The target was a bacterial SnoaL-like domain-containing protein: MSTEQLMQRFAAALETDISILKELCSENCKLWHSNDNVWMEQRPALEAFMVAQQAGMIPKFDEVRTMATANGFLAQTSLTMPKIGKIHALQLMTVKDGRISSIEEYIGPEMDLAARLAEA

The starting design was a 76-residue minibinder: MEEIKEKVEKKGDEFLKKFYNLIVKFKERVDPKKKKDYVRYFLSIMKGDFLEAAKDDPEAYEILMELFDELEKFKE

Predicted complex (target, then binder):
């Protein structure tokens, strides 16, 4: 699968059915998050994410934009969590042999920084 | 779990019901040995903010603490 096809299917999966990532990602795909600087297996994380979505704790993504890179593609995404608000993410996908082999995810909550500094 | 379920239902908060349902589904569907990484991630981004959002509702705060305690059992 070409990187362009992977980008299109990745965006569609996030908009419709996240389980499609099982087909797009290699079985040994690794996942990293900026929050704790920890690498984990992508497949179990995806399964847990799907369970959380089915339970209603994680909504569908608000926005998904992709951009090709030299070694794969980048996705700019966001979703609005109940009670805590919008979370923005930048996901860097490495593509190998027509599949996503790693995902590095930088996550940040949306916040009004000026308001927070005024309260301090 | 049965005691928490009653508290959640009595409170009637839709978010607490969804959180309770998440814990039930995790117990049913996800390999305990693999839940640890996702729970660690979830706690790192959510626990503090959810507790802060509930700080002015002591009943909701207490129920939420109990739900997070149940979720933390999956780290082991």
């Amino acid at each position: 699968m070409s990187t362009e096809q992977l980008m299109q299917r990745f965006a569609a999966a996030l908009e419709t059915d996240i389980s499609i990532l099982k087909e797009l990602c290699s079985e040994n795909c690794k996942l990293w998050h900026s929050n704790d600087n920890v690498w984990m297996e992508q497949r179990p994380a995806l399964e847990a994410f799907m369970v959380a979505q089915q339970a209603g704790m994680i909504p569908k993504f608000d926005e998904v934009r992709t951009m090709a890179t030299a070694n794969g593609f980048l996705a700019q995404t966001s979703l609005t969590m109940p009670k805590i608000g919008k979370i923005h993410a930048l996901q860097l996908m490495t593509v190998k042999d027509g599949r996503i082999s790693s995902i590095e995810e930088y996550i940040g909550p949306e916040m009004d920084l000026a308001a927070r500094l005024a309260e301090a | 779990m049965e005691e928490i379920k009653e508290k959640v239902e009595k409170k009637g908060d839709e978010f607490l019901k969804k959180f309770y349902n998440l814990i039930v589904k995790f117990k049913e569907r996800v390999d305990p040995k693999k839940k640890k990484d996702y729970v660690r991630y979830f706690l790192s981004i959510m626990k503090g903010d959810f507790l802060e959002a509930a700080k002015d509702d002591p009943e909701a705060y207490e129920i939420l603490m109990e739900l997070f305690d149940e979720l933390e059992k999956f780290k082991e």

Two binder helices covered the site. Helix 2 lay along the target's Ala48, Val51, Ala52 and Ala55 and reached its loop residues Met57, Pro82 and Lys83. Helix 3 ran from the target's Pro44, past His33 and Asn35, to Ile84. Every structure and outcome here was a computed best guess, and none was measured.

Think of the first step, binder tyrosine 38 to glutamine and aspartate 49 to glutamate, as a predicted downgrade to binding. On helix 3, Tyr38 had covered the target's Ala45, Ala48 and Phe49, while Asp49 had met its Ile84. The variant could not be placed reliably. Glutamine probably suited that nonpolar patch less than a ring did, though either swap could have been responsible.

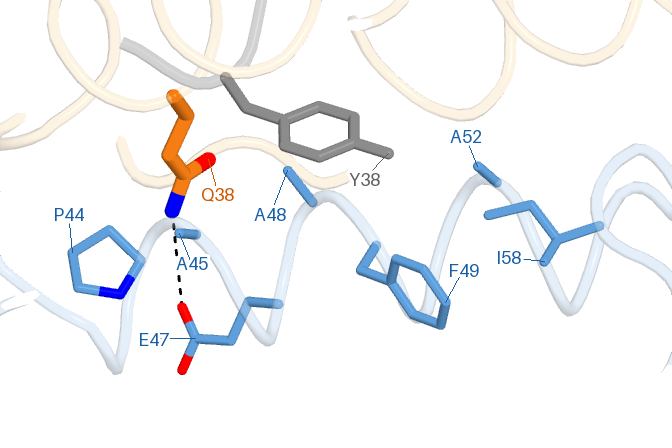
Tyrosine 38 to glutamine, with the old side chain gray, the new one orange, and target residues including Ala45, Ala48 and Phe49 blue. Dashes in these pictures mark polar contacts in a single prediction; only those that persist from model to model count as bonds in the text.

Here was the call for phenylalanine 42 to leucine, isoleucine 45 to glutamine and methionine 46 to phenylalanine: predicted binding was up. Along helix 3, position 46 traded the target's Met81 for Ile84 and Ile87, position 45 moved from target Asn35 to Ile107, and position 42 had no lasting contact either way. A ring against branched hydrocarbons plausibly helped, but was not tried alone. All three swaps were kept, making this the current lead.

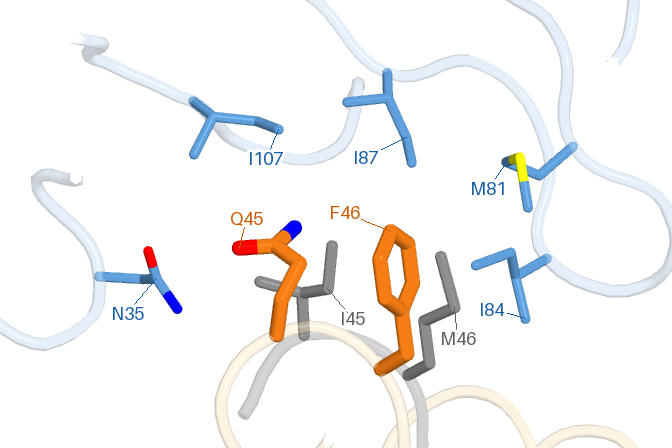
Methionine 46 to phenylalanine and isoleucine 45 to glutamine, with target Asn35, Ile84, Ile87 and Ile107.

With phenylalanine 15 to asparagine and arginine 40 to phenylalanine, the variant's modelled affinity decreased sharply. Binder Phe15, on helix 2, had nestled against the target's Met57, Pro82 and Lys83, and Arg40, on helix 3, had touched target Val38. No dependable complex emerged. A small amide was probably a poor substitute for a ring spanning those loops.

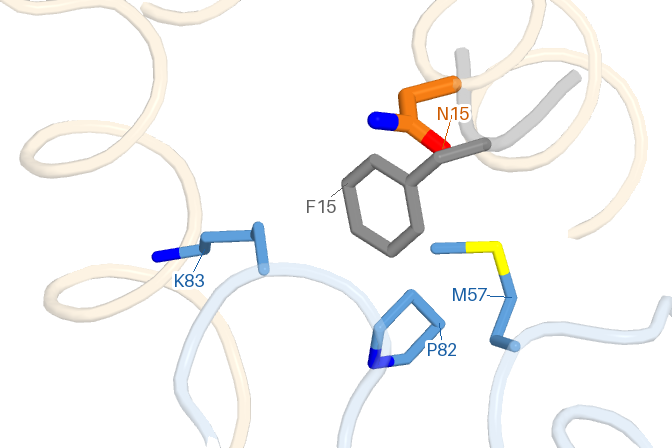
Phenylalanine 15 to asparagine, beside target Met57, Pro82 and Lys83.

Should the binder carry phenylalanine 19 to leucine and leucine 64 to valine, its affinity was expected to fall steeply. Binder Phe19 had pressed on target Met57, whereas position 64, on helix 4, had no regular target partner. The variant's placement was uncertain. Losing a ring beside methionine's sulfur may have hurt, as may disturbing the binder's own packing.

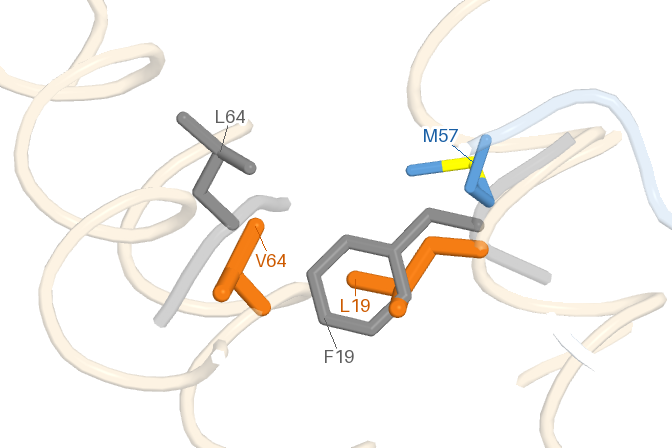
Phenylalanine 19 to leucine and leucine 64 to valine, with target Met57.

Phenylalanine 15 to glutamate plus arginine 40 to methionine, versus the current lead: a large predicted advantage to the lead. This step removed the binder's ring from target Met57, Pro82 and Lys83 and its arginine from target Val38, leaving no trustworthy arrangement. Glutamate could in principle pair with that lysine, but the spot seemed to prefer nonpolar bulk.

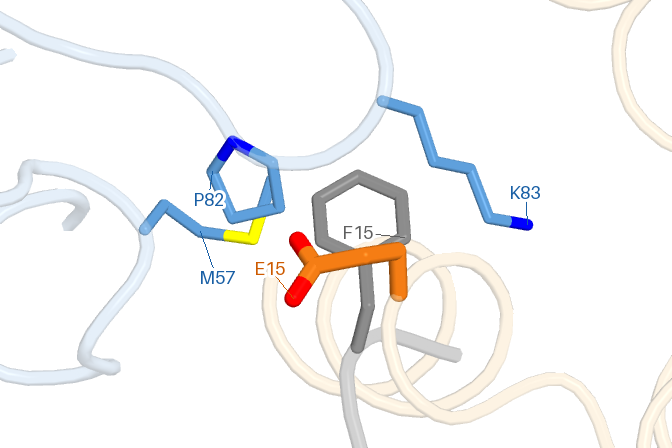
Phenylalanine 15 to glutamate, beside target Met57, Pro82 and Lys83.

Think of arginine 40 to leucine with aspartate 49 to lysine as a major downgrade to computed binding. These helix 3 positions had rested on the target's Val38 and Ile84, respectively, and their new contacts could not be established. Reversing the charge at 49 may have been costly, though loss of the binder's Arg40 was common to three large setbacks.

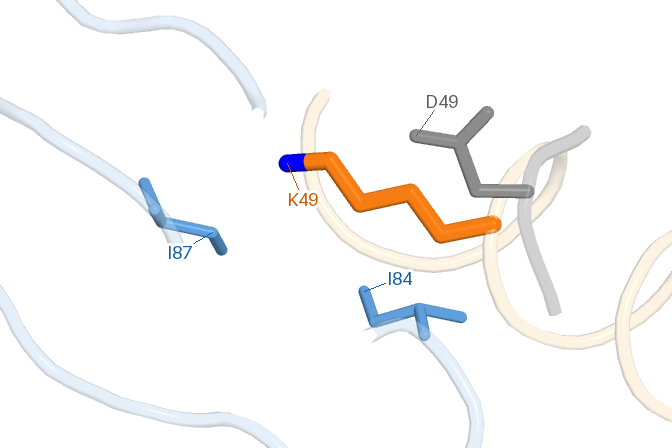
Aspartate 49 to lysine, overlaid on the earlier design's pose, near target Ile84 and Ile87.

The call for serine 44 to tyrosine and phenylalanine 50 to methionine: predicted binding was far down. On helix 3, Ser44 had hydrogen-bonded to target Asn35, and Phe50 had lain against target Lys83 and Ile84. No convincing fit was found. Tyrosine may have crowded a small polar site, and flexible methionine may have supported the target less well than a flat ring.

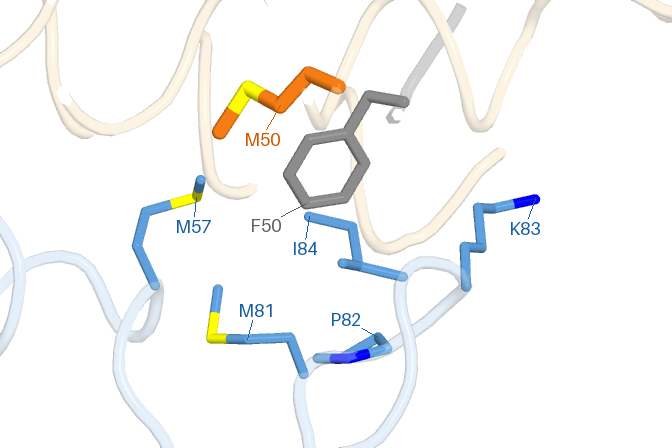
Phenylalanine 50 to methionine, with target residues including Lys83 and Ile84.

With asparagine 21 to lysine and lysine 25 to leucine, the variant's predicted affinity increased. On helix 2, Lys21 settled against target Ala55, which asparagine had only grazed. Leu25 kept the old lysine's target partners, Val51, Gln54 and Ala55, although binder Arg29 drew away from Val51. Leucine plausibly suited this largely nonpolar surface better, but the two effects were not separated. Both swaps joined the current lead.

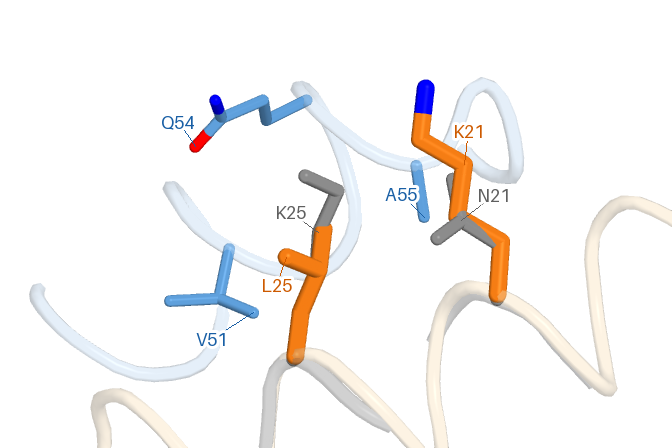
Lysine 25 to leucine and asparagine 21 to lysine, against target Val51, Gln54 and Ala55.

Should the binder carry valine 30 to alanine and glutamine 45 to glutamate, its affinity was predicted to drop greatly. Shortening binder loop residue 30 lost its contact with target Val51. Binder Glu45 left the target's Asn35 and Ile107 and hydrogen-bonded to His33, but sat near the target's negative Glu105. Repulsion and lost packing probably outweighed the gains, which included a salt bridge from binder Lys34 to target Glu47.

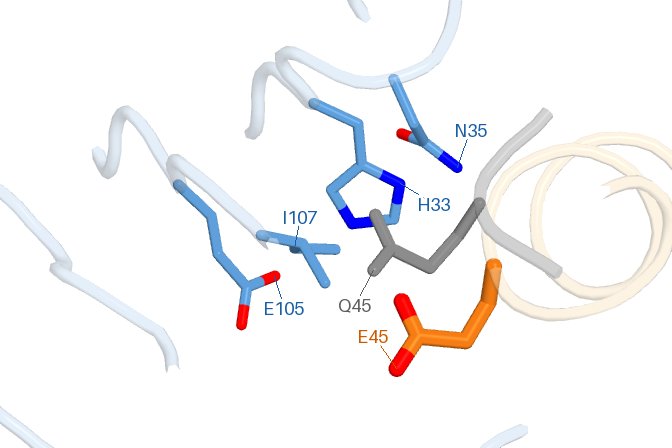
Glutamine 45 to glutamate, with the old binder overlaid on the new pose, near target His33, Asn35, Glu105 and Ile107.

Aspartate 13 to asparagine plus phenylalanine 26 to tyrosine, versus the current lead: a tie in modelled binding. Binder loop residue 13 gave up its salt bridge to target Lys83. On helix 2, Tyr26 stayed on the target's Ala48 and Val51 and added a hydrogen bond to the Ala48 backbone. The changes may have cancelled, or each mattered little. Neither was kept.

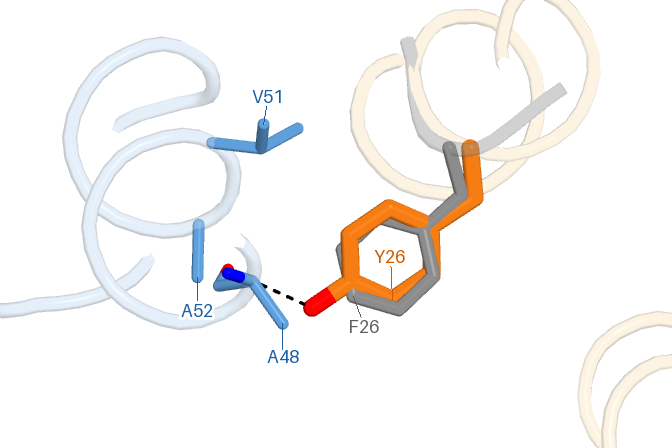
Phenylalanine 26 to tyrosine, against target Ala48, Val51 and Ala52.

Think of phenylalanine 15 to tyrosine, lysine 34 to asparagine and phenylalanine 50 to isoleucine as a severe predicted downgrade. The binder's Tyr15 and Asn34 retained their predecessors' partners, but its Ile50 no longer held the target's Lys83 and Ile84. Isoleucine's shorter reach was the most visible explanation, although burying a hydroxyl at position 15 could also have carried a cost.

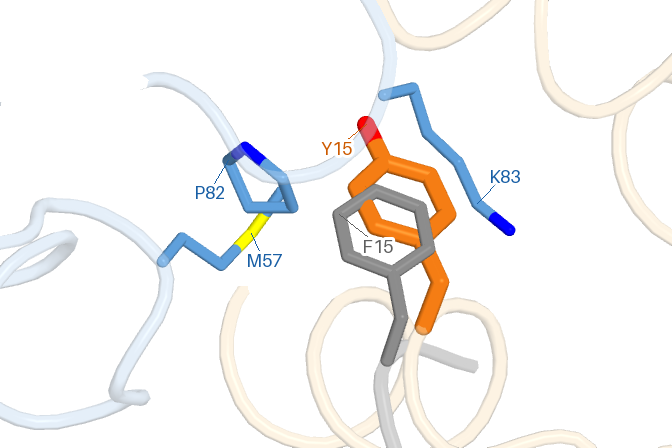
Phenylalanine 15 to tyrosine, beside target Met57, Pro82 and Lys83.

Here was the call for phenylalanine 26 to tryptophan and tyrosine 41 to leucine: computed binding was down. Binder Trp26 made the same contacts as tyrosine had in the tied step. On helix 3, Leu41 kept target His33 but exchanged Asn35 for Met40, and binder Ser44 lost its hydrogen bond to that asparagine. This pointed toward position 41, without ruling out tryptophan's bulk.

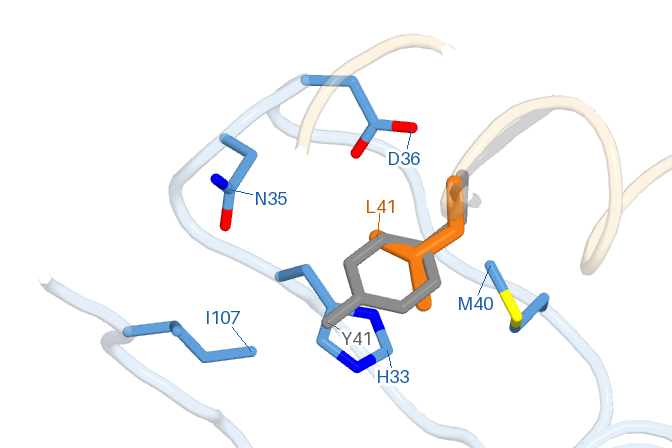
Tyrosine 41 to leucine, among target residues including His33, Asn35 and Met40.

With lysine 18 to valine, arginine 29 to tyrosine and serine 44 to tyrosine, the variant's expected affinity decreased greatly. Binder Lys18 had lain along the target's Gly56 and Met57, while Arg29 and Ser44 had hydrogen-bonded to target Gln54 and Asn35, respectively. The new complex was too uncertain to read. Valine may have fallen short, and the rigid rings may have been unable to reproduce those bonds.

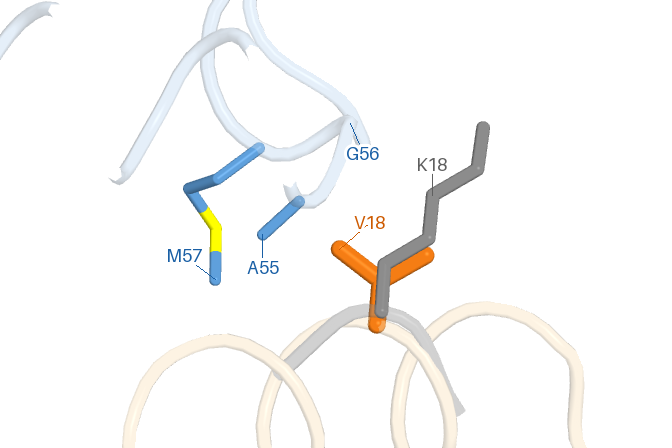
Lysine 18 to valine, near target Ala55, Gly56 and Met57.

Should the binder carry leucine 22 to phenylalanine and glutamate 52 to leucine, its affinity was expected to rise. On helix 2, Phe22 met the same target residues as leucine, Val51, Ala52 and Met57, perhaps filling the space more fully. Binder position 52 had no persistent contact before or after. Among other adjustments, binder Val30 reached target Ala48 and binder Lys34 reached target Glu41, while the salt bridge to target Lys83 was lost. Both swaps entered the current lead.

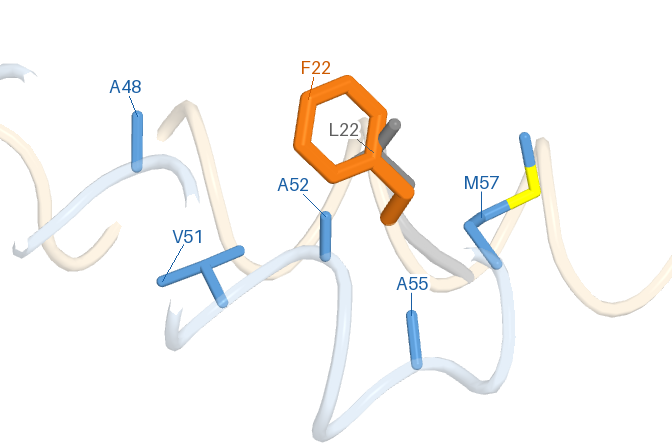
Leucine 22 to phenylalanine, with target residues including Val51, Ala52 and Met57.

Phenylalanine 15 to leucine plus phenylalanine 22 to leucine, versus the current lead: a wide predicted advantage to the lead. Binder Leu22 kept that position's partners, but Leu15 lost the target's Met57 and Pro82 and only brushed its Lys83. The binder shifted, and its Phe26 and Val30 left target Ala48. Nonpolar character alone seemed insufficient without the rings' size and shape.

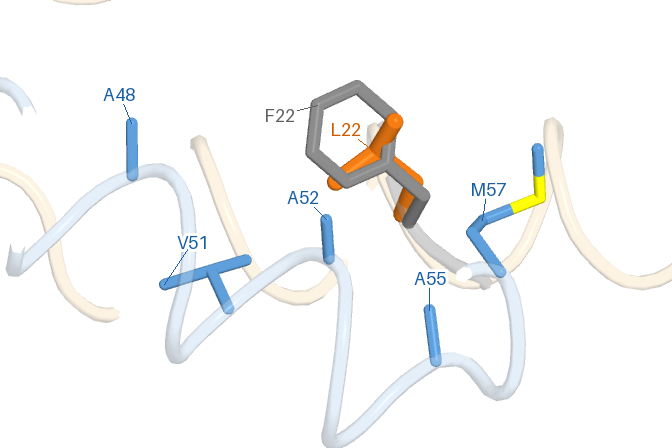
Phenylalanine 22 to leucine, with target residues including Val51, Ala52 and Met57.

Think of phenylalanine 22 to methionine with alanine 53 to arginine as a large downgrade to modelled binding. Binder Met22 kept the target's Ala52 and Met57 but traded Val51 for Ala55. On helix 3, Arg53 touched target Lys83 as alanine had, now bringing a positive charge toward a lysine. Either the missing ring or that charge could have explained the result.

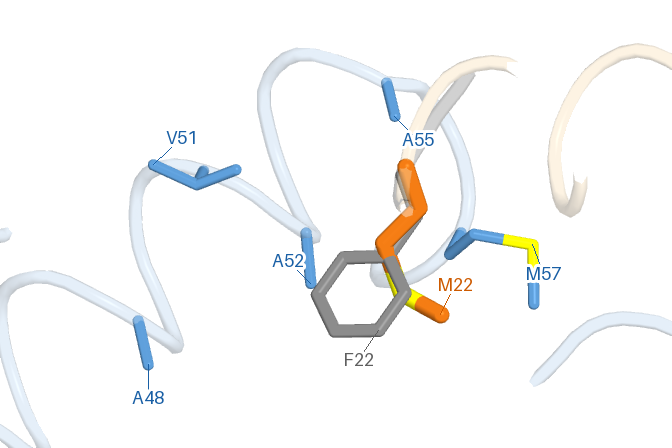
Phenylalanine 22 to methionine, with target residues including Val51, Ala55 and Met57.

The call for arginine 29 to glutamate, serine 44 to arginine and alanine 60 to phenylalanine: predicted binding was sharply down. Binder Glu29 let go of target Val51 and Gln54. Arg44 replaced serine's bond to target Asn35 with a salt bridge to target Asp36, and Phe60, on helix 4, reached target Lys83. The binder moved, and its Phe15 left target Pro82 and Lys83, so the new contacts apparently came at the expense of better ones.

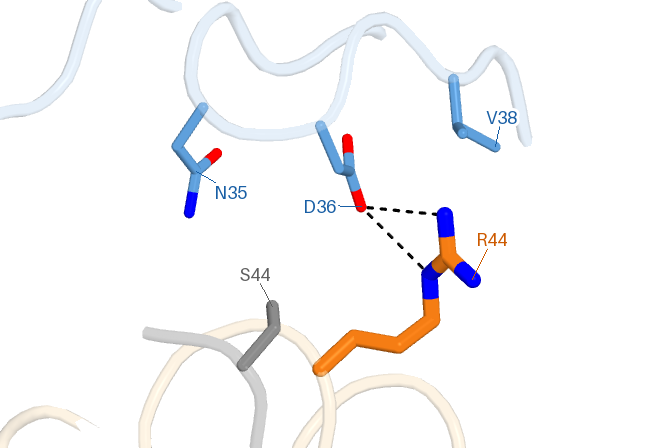
Serine 44 to arginine, near target Asn35, Asp36 and Val38.

With aspartate 49 to isoleucine and phenylalanine 50 to glutamine, the variant's computed affinity decreased steeply. Binder Ile49 still met target Ile84, but Gln50 only skimmed it and lost target Lys83. The binder's Phe15 also parted from that lysine, and its Lys18 from target Met57. As in the earlier steps at position 50, removing the ring was a likely cause, though never an isolated one.

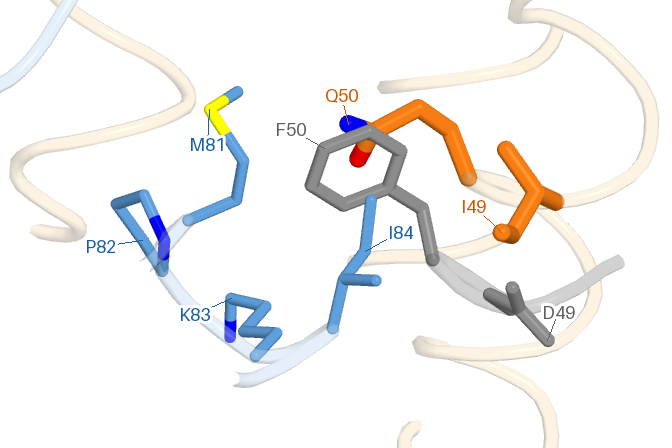
Phenylalanine 50 to glutamine and aspartate 49 to isoleucine, beside target Met81, Pro82, Lys83 and Ile84.

The best design overall came from the step that introduced Phe22 and Leu52, and it also carried Lys21, Leu25, Leu42, Gln45 and Phe46. It was predicted to bind far better than the start, with a confidently modelled interface: MEEIKEKVEKKGDEFLKKFYKFIVLFKERVDPKKKKDYVRYLLSQFKGDFLLAAKDDPEAYEILMELFDELEKFKE

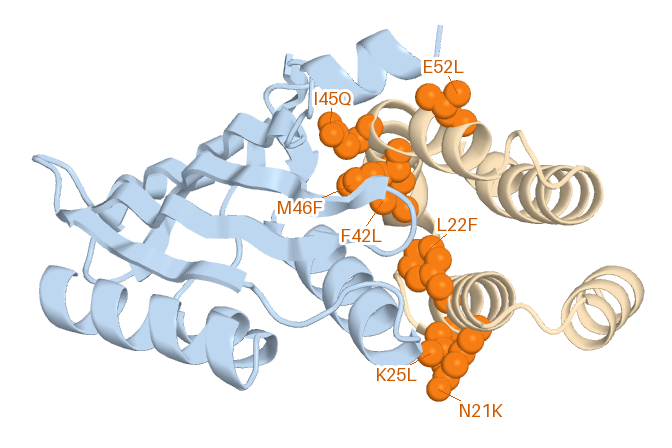
The whole final complex, with the target pale blue, the binder pale orange, and side chains that differ from the start as orange spheres.

What did this target want from a binder? Because swaps came in groups, each positional preference remained an inference. Above all, the predictions favored phenylalanines on nonpolar surfaces: binder positions 15, 19 and 22 around target Met57, and 46 and 50 around target Ile84. Along the target helix, they favored the binder's Lys21, Leu25, Val30 and Tyr38, with either phenylalanine or tyrosine at 26.

At the polar edges, the favored binder used Arg29 to reach target Gln54 and Lys34 to pair with target Glu41. It kept Arg40 and set uncharged Tyr41, Ser44 and Gln45 around target Asn35. The predictions went against designs that replaced the phenylalanines at binder positions 15, 19, 22 or 50, removed the rings at 38 or 41, enlarged Ser44, put a negative charge at 45 near target Glu105, or put a positive one at 49 or 53. They gave no reason to trade aromatic packing for an extra salt bridge.